Target, a flavodoxin-like fold domain-containing protein from Bacillota: MKLLFVNACIRDEKSRTYELCKDFLEKFKKAKQGEFWEIEELKLDELNIEPHSKTSLANRDKMISAGNFDDEEFTFAKQFIEADMVLVGAPYWDLSFPAKLKIYLERCSVTGLTFIYTPEGIPKGQCKAEKLIYLTTSGSAIADFNLGYEYVKSLCCNLFGLKKTYFAAAEELDIIGKDVKKIMDDTKDKITDIVRAL

Starting design, an 83-residue minibinder: SHMSRAEQRREMLERAQEVRDELSEVMEANEGRLDRRDENFIEAIQEHLEAFYEAVKTDLRRARGLLKGAEGYLIILKRRLAQ

The two are predicted to dock like this:
């Protein structure tokens, strides 16, 4: 079985979101000790991917029309479709997530791979994964504006066919006077609860 | 664009029959080897053809789109099974 870790954490070892992801992975490995799970980490900051252009879309559409998914263009969609579970680590930036996550998800959103259409034009997901975990950190309170998570949840559930998502956030990490260690530890307690539910 | 509506309808009906026949051959040749995605493509092809036979009676633009969808999924299915 394969866990795909989509790592959108820009600051690597200094990333507080990455710290939460490492905590999840340690607990997940321990909880799944009697099972064969491979962790595949995809560090988005290291990828040389660009937004689609007019030319790149035309080339992709031609390959899709020919039923030809052998090109490197489809590497991420093929990786995503084969995952049994997905972890997304993305810091809370501008109500959302870092731009490379959007670019990555566009590369994953391929008709004929991650989803197909009914005659009525309704998407039908083809991904094997049923569960996605989304971990984030924010400098301020998220409150009612969790647009990055809500986008990923909607995309994965309504287009790719996943069944459930789990969310944990360590918030207010940049607010003067807040106990950052306690906030992180409390979030790690939530991560323990998430792992028990998997 | 050089064909009348009646010629277009006839051509589409012939192609739809070819898609049906090809799908049947693929399914028979690969019985017991189809995974969940192969079955999704088969279902999608069958659904598009069902909708096509209804639409071709009154809406040639919609019928053409549905036939193209069925053809596209058949191309993908055949390529997957050839690997």
């Amino acid at each position: 079985m394969k866990l795909l870790f989509v790592n959108a954490c820009i600051r690597d070892e200094k990333s507080r979101t990455y710290e939460l992801c490492k905590d999840f992975l340690e607990k997940f490995k321990k909880a799944k000790q009697g099972e064969f799970w491979e962790i595949e980490e995809l560090k988005l900051d290291e990828l040389n991917i660009e937004p689609h252009s007019k030319t790149s879309l035309a080339n992709r559409d031609k390959m899709i029309s020919a039923g030809n998914f052998d090109d490197e263009e489809f590497t991420f969609a093929k990786q995503f479709i084969e995952a049994d579970m997905v972890l997304v680590g993305a810091p809370y930036w501008d109500l959302s997530f870092p731009a490379k996550l959007k670019i990555y998800l566009e590369r994953c959103s391929v008709t004929g791979l991650t989803f197909i259409y009914t005659p009525e034009g309704i998407p039908k997901g083809q991904c094997k994964a049923e569960k996605l975990i989304y971990l984030t950190t924010s400098g301020s309170a998220i409150a009612d504006f969790n647009l990055g998570y809500e986008y990923v949840k909607s995309l994965c559930c309504n287009l790719f066919g996943l069944k459930k998502t789990y969310f944990a956030a360590a918030e207010e990490l940049d607010i003067i006077g807040k106990d950052v260690k306690k906030i992180m530890d409390d979030t790690k307690d939530k991560i323990t609860d998430i792992v028990r539910a998997l | 664009s050089h064909m009348s509506r009646a010629e277009q309808r006839r051509e589409m009906l012939e192609r739809a029959q070819e898609v049906r026949d090809e799908l049947s051959e693929v399914m028979e040749a690969n019985e017991g080897r189809l995974d969940r995605r192969d079955e999704n493509f088969i279902e999608a092809i069958q659904e598009h053809l069902e909708a096509f036979y209804e639409a071709v009676k009154t809406d040639l633009r919609r019928a053409r789109g549905l036939l193209k969808g069925a053809e596209g999924y058949l191309i993908i299915l055949k390529r997957r099974l050839a690997q």

The binder meets a largely loop-and-strand surface of the target. Its helix 2 lies against target I81, E82, G112, I116, T118, P119, K124 and Q126. Its helix 3 reaches the target stretch from A66 to D70, along with I116, Y117 and P119. All structures and outcomes here are computed, and none comes from an experiment.

## Variant 1: H48E

Binder H48, in helix 2, packs against target T118 and P119. With glutamate there, predicted affinity decreases sharply, and the starting design remains the current lead. E48 still meets P119 but loses T118. The histidine ring probably covers this patch better than a carboxylate, which is costly to shield from water.

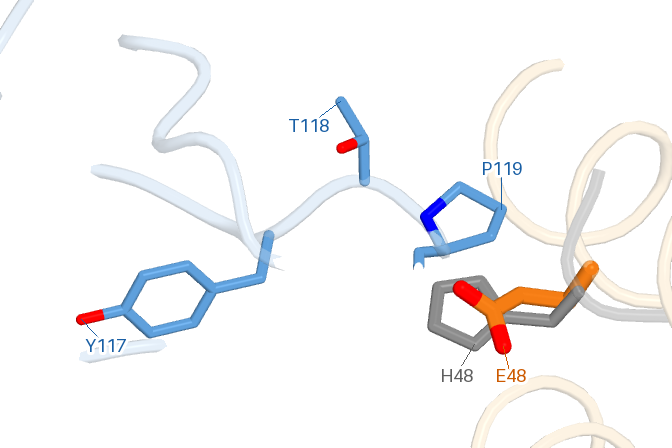
H48E near target Y117, T118 and P119, with the old side chain gray, the new one orange and target residues blue. Here and below, any dashes link polar atoms that lie close in one sampled model; the text goes by what most predictions agree on, which may be fewer bonds.

## Variant 2: E47D

Binder E47, also in helix 2, rests on target P119. The shorter aspartate ranks about the same and is not kept. It still reaches P119, so the extra methylene seems dispensable.

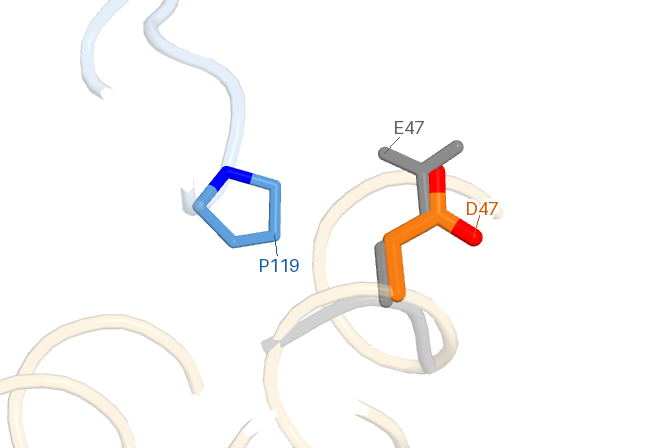
E47D beside target P119.

## Variant 3: Y73V/I75E

In binder helix 3, Y73 packs on target I116 and hydrogen-bonds to the backbone of Y117, while I75 lies against target A66. The pair of changes is predicted to destabilize the complex greatly and is dropped. The model cannot place this variant reliably, leaving no new contacts to interpret. Removing the tyrosine or introducing the charge could each be responsible.

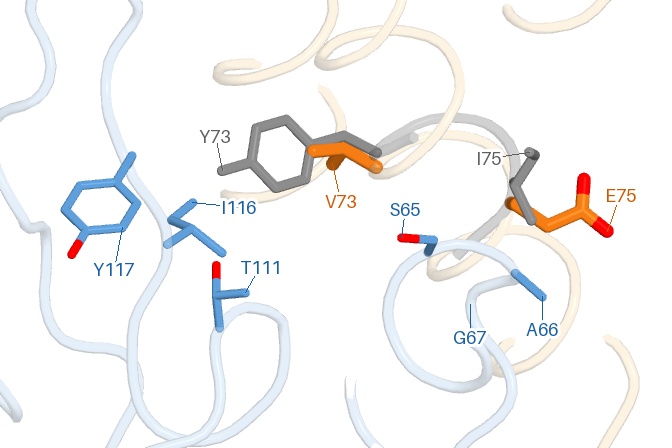
Y73V/I75E with target S65, A66, G67, T111, I116 and Y117.

## Variant 4: R37F

Binder R37, in helix 2, packs on target I81 and Q126 and forms a salt bridge with E82. Phenylalanine leaves predicted affinity essentially unchanged, so the current lead stands. F37 keeps the packing without the salt bridge, and binder R79 loses its hydrogen bond to the target G67 backbone. The charge at 37 appears replaceable.

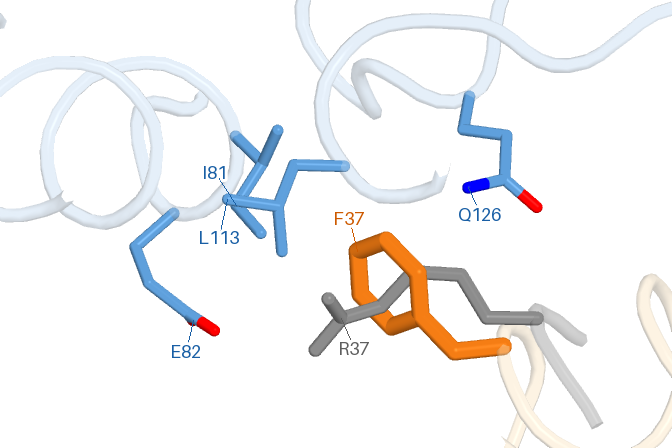
R37F among target I81, E82, L113 and Q126.

## Variant 5: L66I

Binder L66, in helix 3, sits against target P119. The modelled interaction holds roughly steady with isoleucine, which is not adopted. I66 only grazes P119, and binder R79 again loses its bond to the target G67 backbone. Neither contact seems decisive.

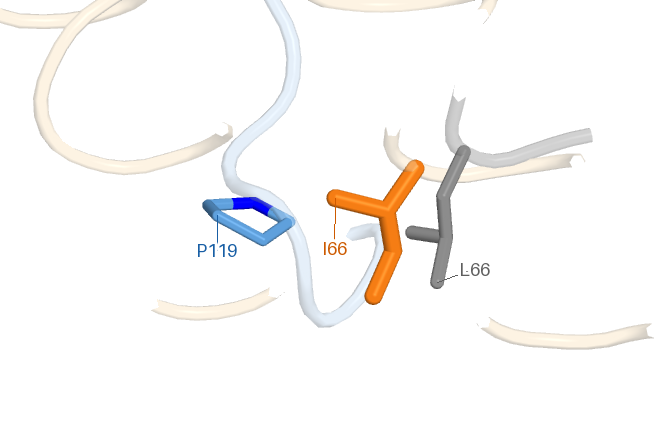
L66I next to target P119.

## Variant 6: A44M/G72F

Binder A44, in helix 2, just brushes target I116, and G72, in helix 3, has no lasting contact with the target. Together the changes are expected to enhance affinity, and this variant becomes the current lead. M44 packs on target I116 and T118, and F72 on target I64, S65 and T111. Binder N40 also gains a hydrogen bond to target Q126. The larger nonpolar side chains likely fill space left empty before, though their separate contributions are unknown.

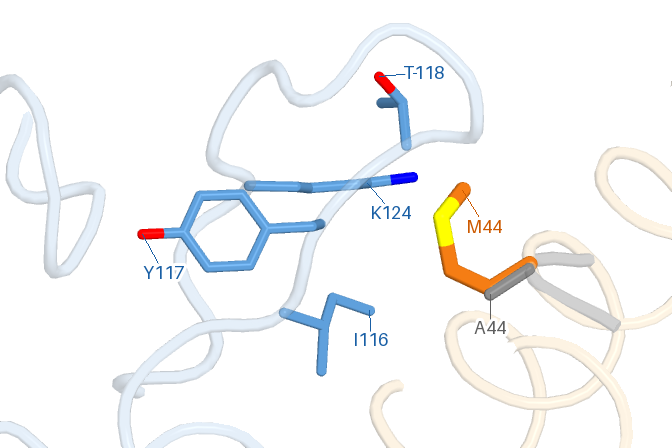
A44M with target I116, Y117, T118 and K124.

## Variant 7: R37H

Binder R37 still lies on target I81 and Q126 and pairs with E82. Histidine makes no clear difference to predicted affinity and is set aside. H37 retains the packing and trades the salt bridge for a hydrogen bond to the Q126 backbone. Binder R36 and F41 gain packing on target K128 and Q126, respectively, while binder A51 leaves target P119. These shifts may offset one another.

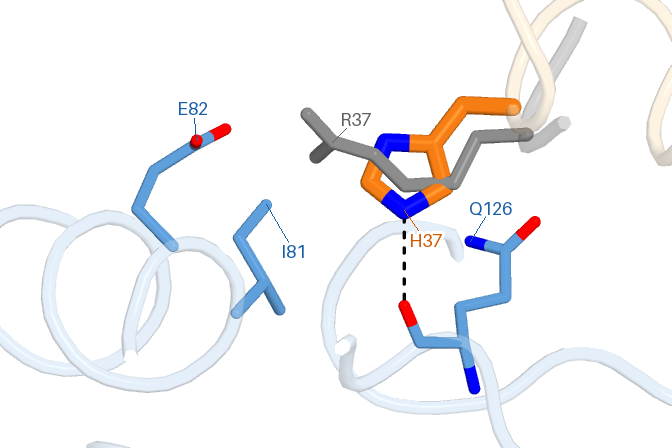
R37H near target I81, E82 and Q126.

## Variant 8: Y73T

Binder Y73 lies on target I116 and hydrogen-bonds to the Y117 backbone. With threonine, the modelled interaction gets much weaker, so tyrosine stays. T73 makes no stable target contact, and binder F41 comes away from target G112. Threonine has a hydroxyl too, but is probably too short to deliver it or to replace the ring's packing. This suggests that losing Y73 also contributed in variant 3.

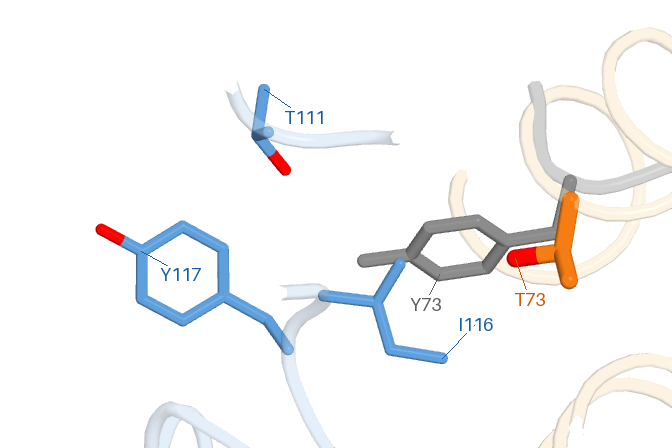
Y73T with target T111, I116 and Y117.

## Variant 9: E47M/R79A

Binder E47 touches target P119, and R79, in helix 3, packs along target G67 and N68. The combination ranks level with the current lead and is not carried forward. M47 covers target T118 as well as P119, whereas A79 hardly reaches G67. Binder N40 gains packing on target K124, and binder R37 loses target I81. A gain at one position could be masking a loss at the other.

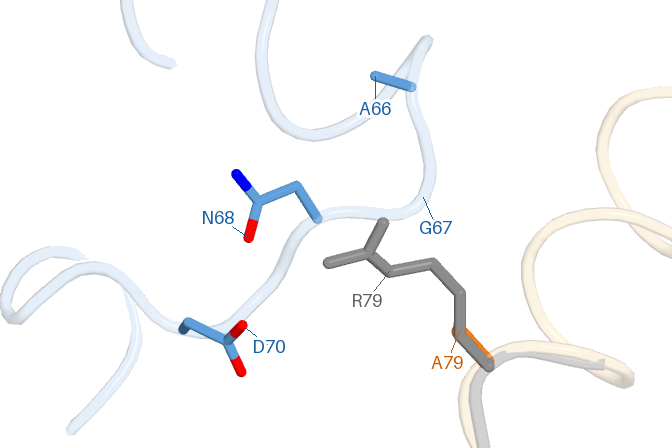
R79A beside target A66, G67, N68 and D70.

## Variant 10: R37L

Binder R37 has its stem against target I81 and Q126 and its charge paired with E82. Predicted affinity increases with leucine, which joins the current lead. L37 preserves the packing without the salt bridge. Binder R36 now packs on target K128, and binder F41 gains target Q126 while losing I116. A compact aliphatic side chain may fit beside I81 better than arginine or a ring. However, phenylalanine and histidine reach the same residues without a predicted gain, so contacts alone do not explain the result.

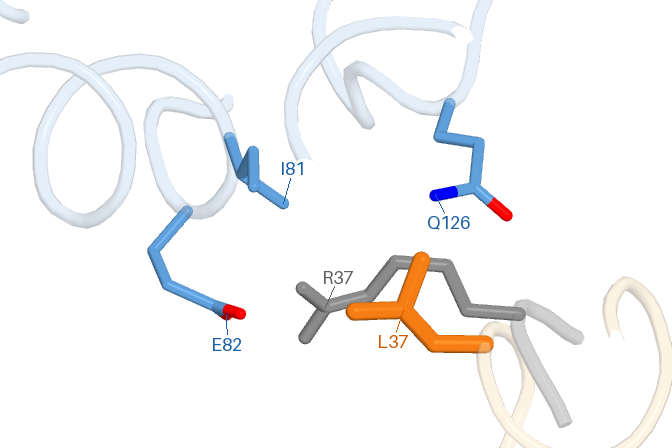
R37L against target I81, E82 and Q126.

## Variant 11: I75R

In the current lead, binder I75 only skims target S65, A66 and G67. Arginine is expected to have little effect on affinity and is not retained. R75 hydrogen-bonds to the S65 backbone, but such a bond at the interface rim may do little more than replace one to water.

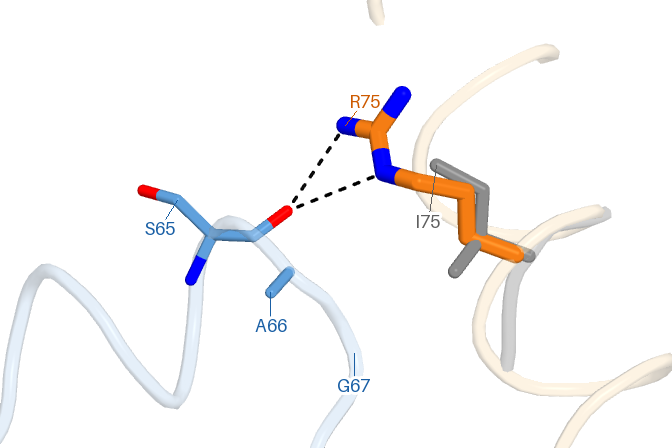
I75R alongside target S65, A66 and G67.

## Variant 12: F41Y

Binder F41, in helix 2, packs on target G112 and Q126. Adding a hydroxyl to its ring is predicted to stabilize the complex, making this variant the current lead. Y41 stays packed on Q126 and hydrogen-bonds to it and to the G112 backbone. Binder F72 and I76 also settle onto target G112. The hydroxyl probably satisfies nearby polar groups while the ring keeps its place.

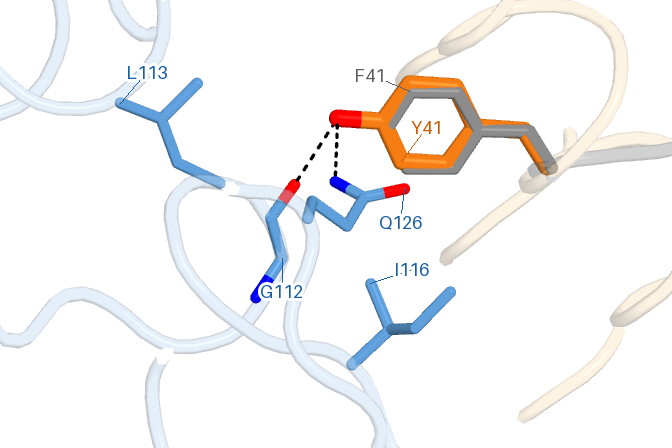
F41Y among target G112, L113, I116 and Q126.

## Variant 13: Y41K

Binder Y41 combines packing on target Q126 with hydrogen bonds to Q126 and the G112 backbone. Lysine ranks worse, and the current lead keeps tyrosine. K41 bonds to the same partners but loses the packing. Binder F72 and I76 leave target G112, with F72 picking up T111. Hydrogen bonds alone seem insufficient here, perhaps because a flexible, charged chain cannot fill the space as a ring does.

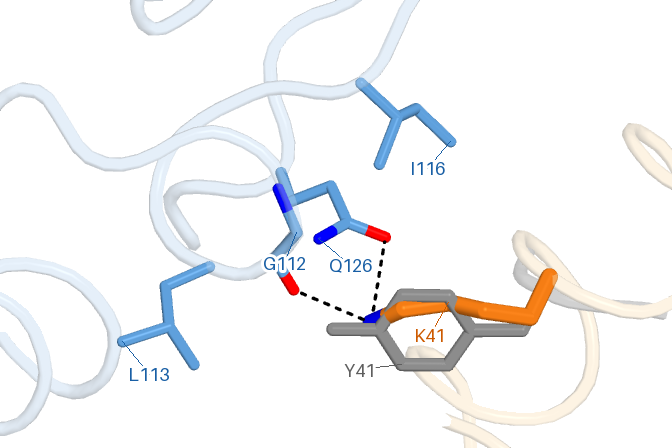
Y41K with target G112, L113, I116 and Q126.

## Variant 14: R62K

Binder R62, in helix 3, makes only glancing contact with target P119. Predicted affinity hardly moves with lysine, and the change is dropped. K62 has no persistent target contact, consistent with a peripheral position.

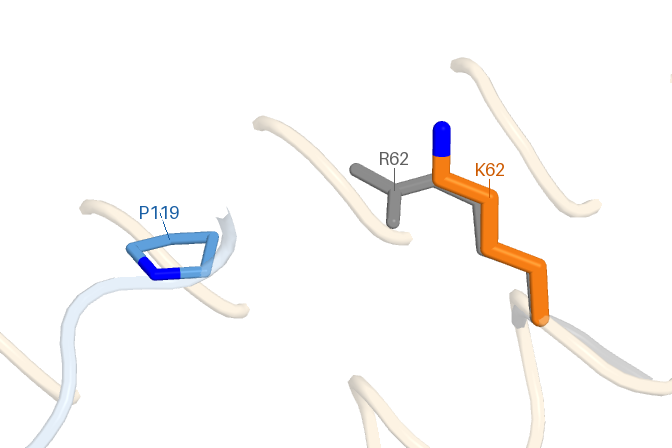
R62K near target P119.

## Variant 15: Q83V

Binder Q83, in the C-terminal loop, hydrogen-bonds to target D70. Valine ranks about the same, leaving the current lead in place. V83 does not engage the target steadily, so the bond from this presumably mobile chain end seems to add little.

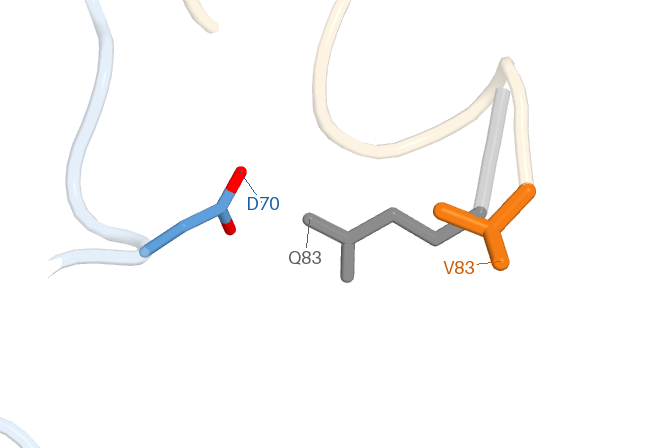
Q83V near target D70.

## Variant 16: E47F

Binder E47 packs against target P119. The modelled interaction is about as strong with phenylalanine, which is not kept. F47 also lies on P119, and binder N40 gains a hydrogen bond to target K124. Aromatic rings often stack well on proline, but this position appears fairly indifferent to size and charge.

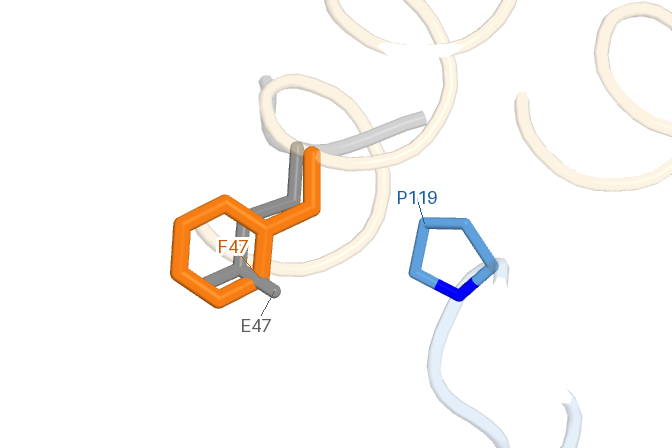
E47F beside target P119.

## The final design

The best design is variant 12: SHMSRAEQRREMLERAQEVRDELSEVMEANEGRLDRLDENYIEMIQEHLEAFYEAVKTDLRRARGLLKGAEFYLIILKRRLAQ

It carries R37L/F41Y/A44M/G72F and ranks far better than the start, with a confidently predicted interface.

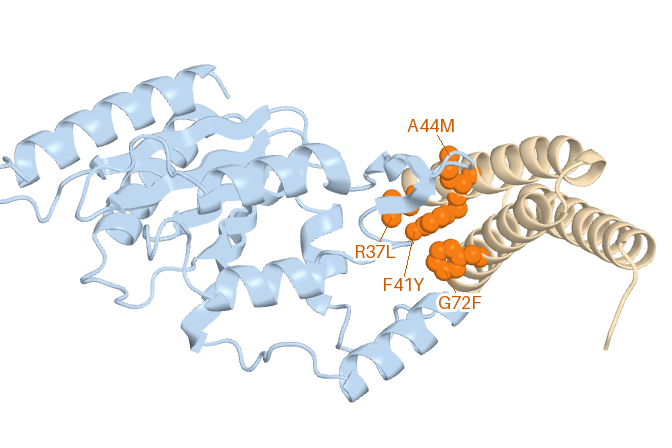
The whole final complex, with the target pale blue, the binder pale orange and side chains that differ from the start as orange spheres.

## What this target wants

The predictions favor ring side chains at key binder positions. Y73 packs on target I116 and bonds to the Y117 backbone, H48 covers target T118 and P119, and Y41 combines packing on target Q126 with hydrogen bonds to Q126 and G112. They also favor leucine at binder 37, against target I81, and the nonpolar pair M44 and F72, tested only together, over target I116/T118 and I64/G112.

Binder R36 and E43 form modelled salt bridges with target E82 and K124, but their importance is untested. Positions 47, 62, 66, 75 and 83 each tolerate the single changes tried, without predicted benefit. The predictions argue against a short side chain at 73, glutamate at 48 and lysine at 41. Overall, they favor close packing, with hydrogen bonds added where that packing is preserved.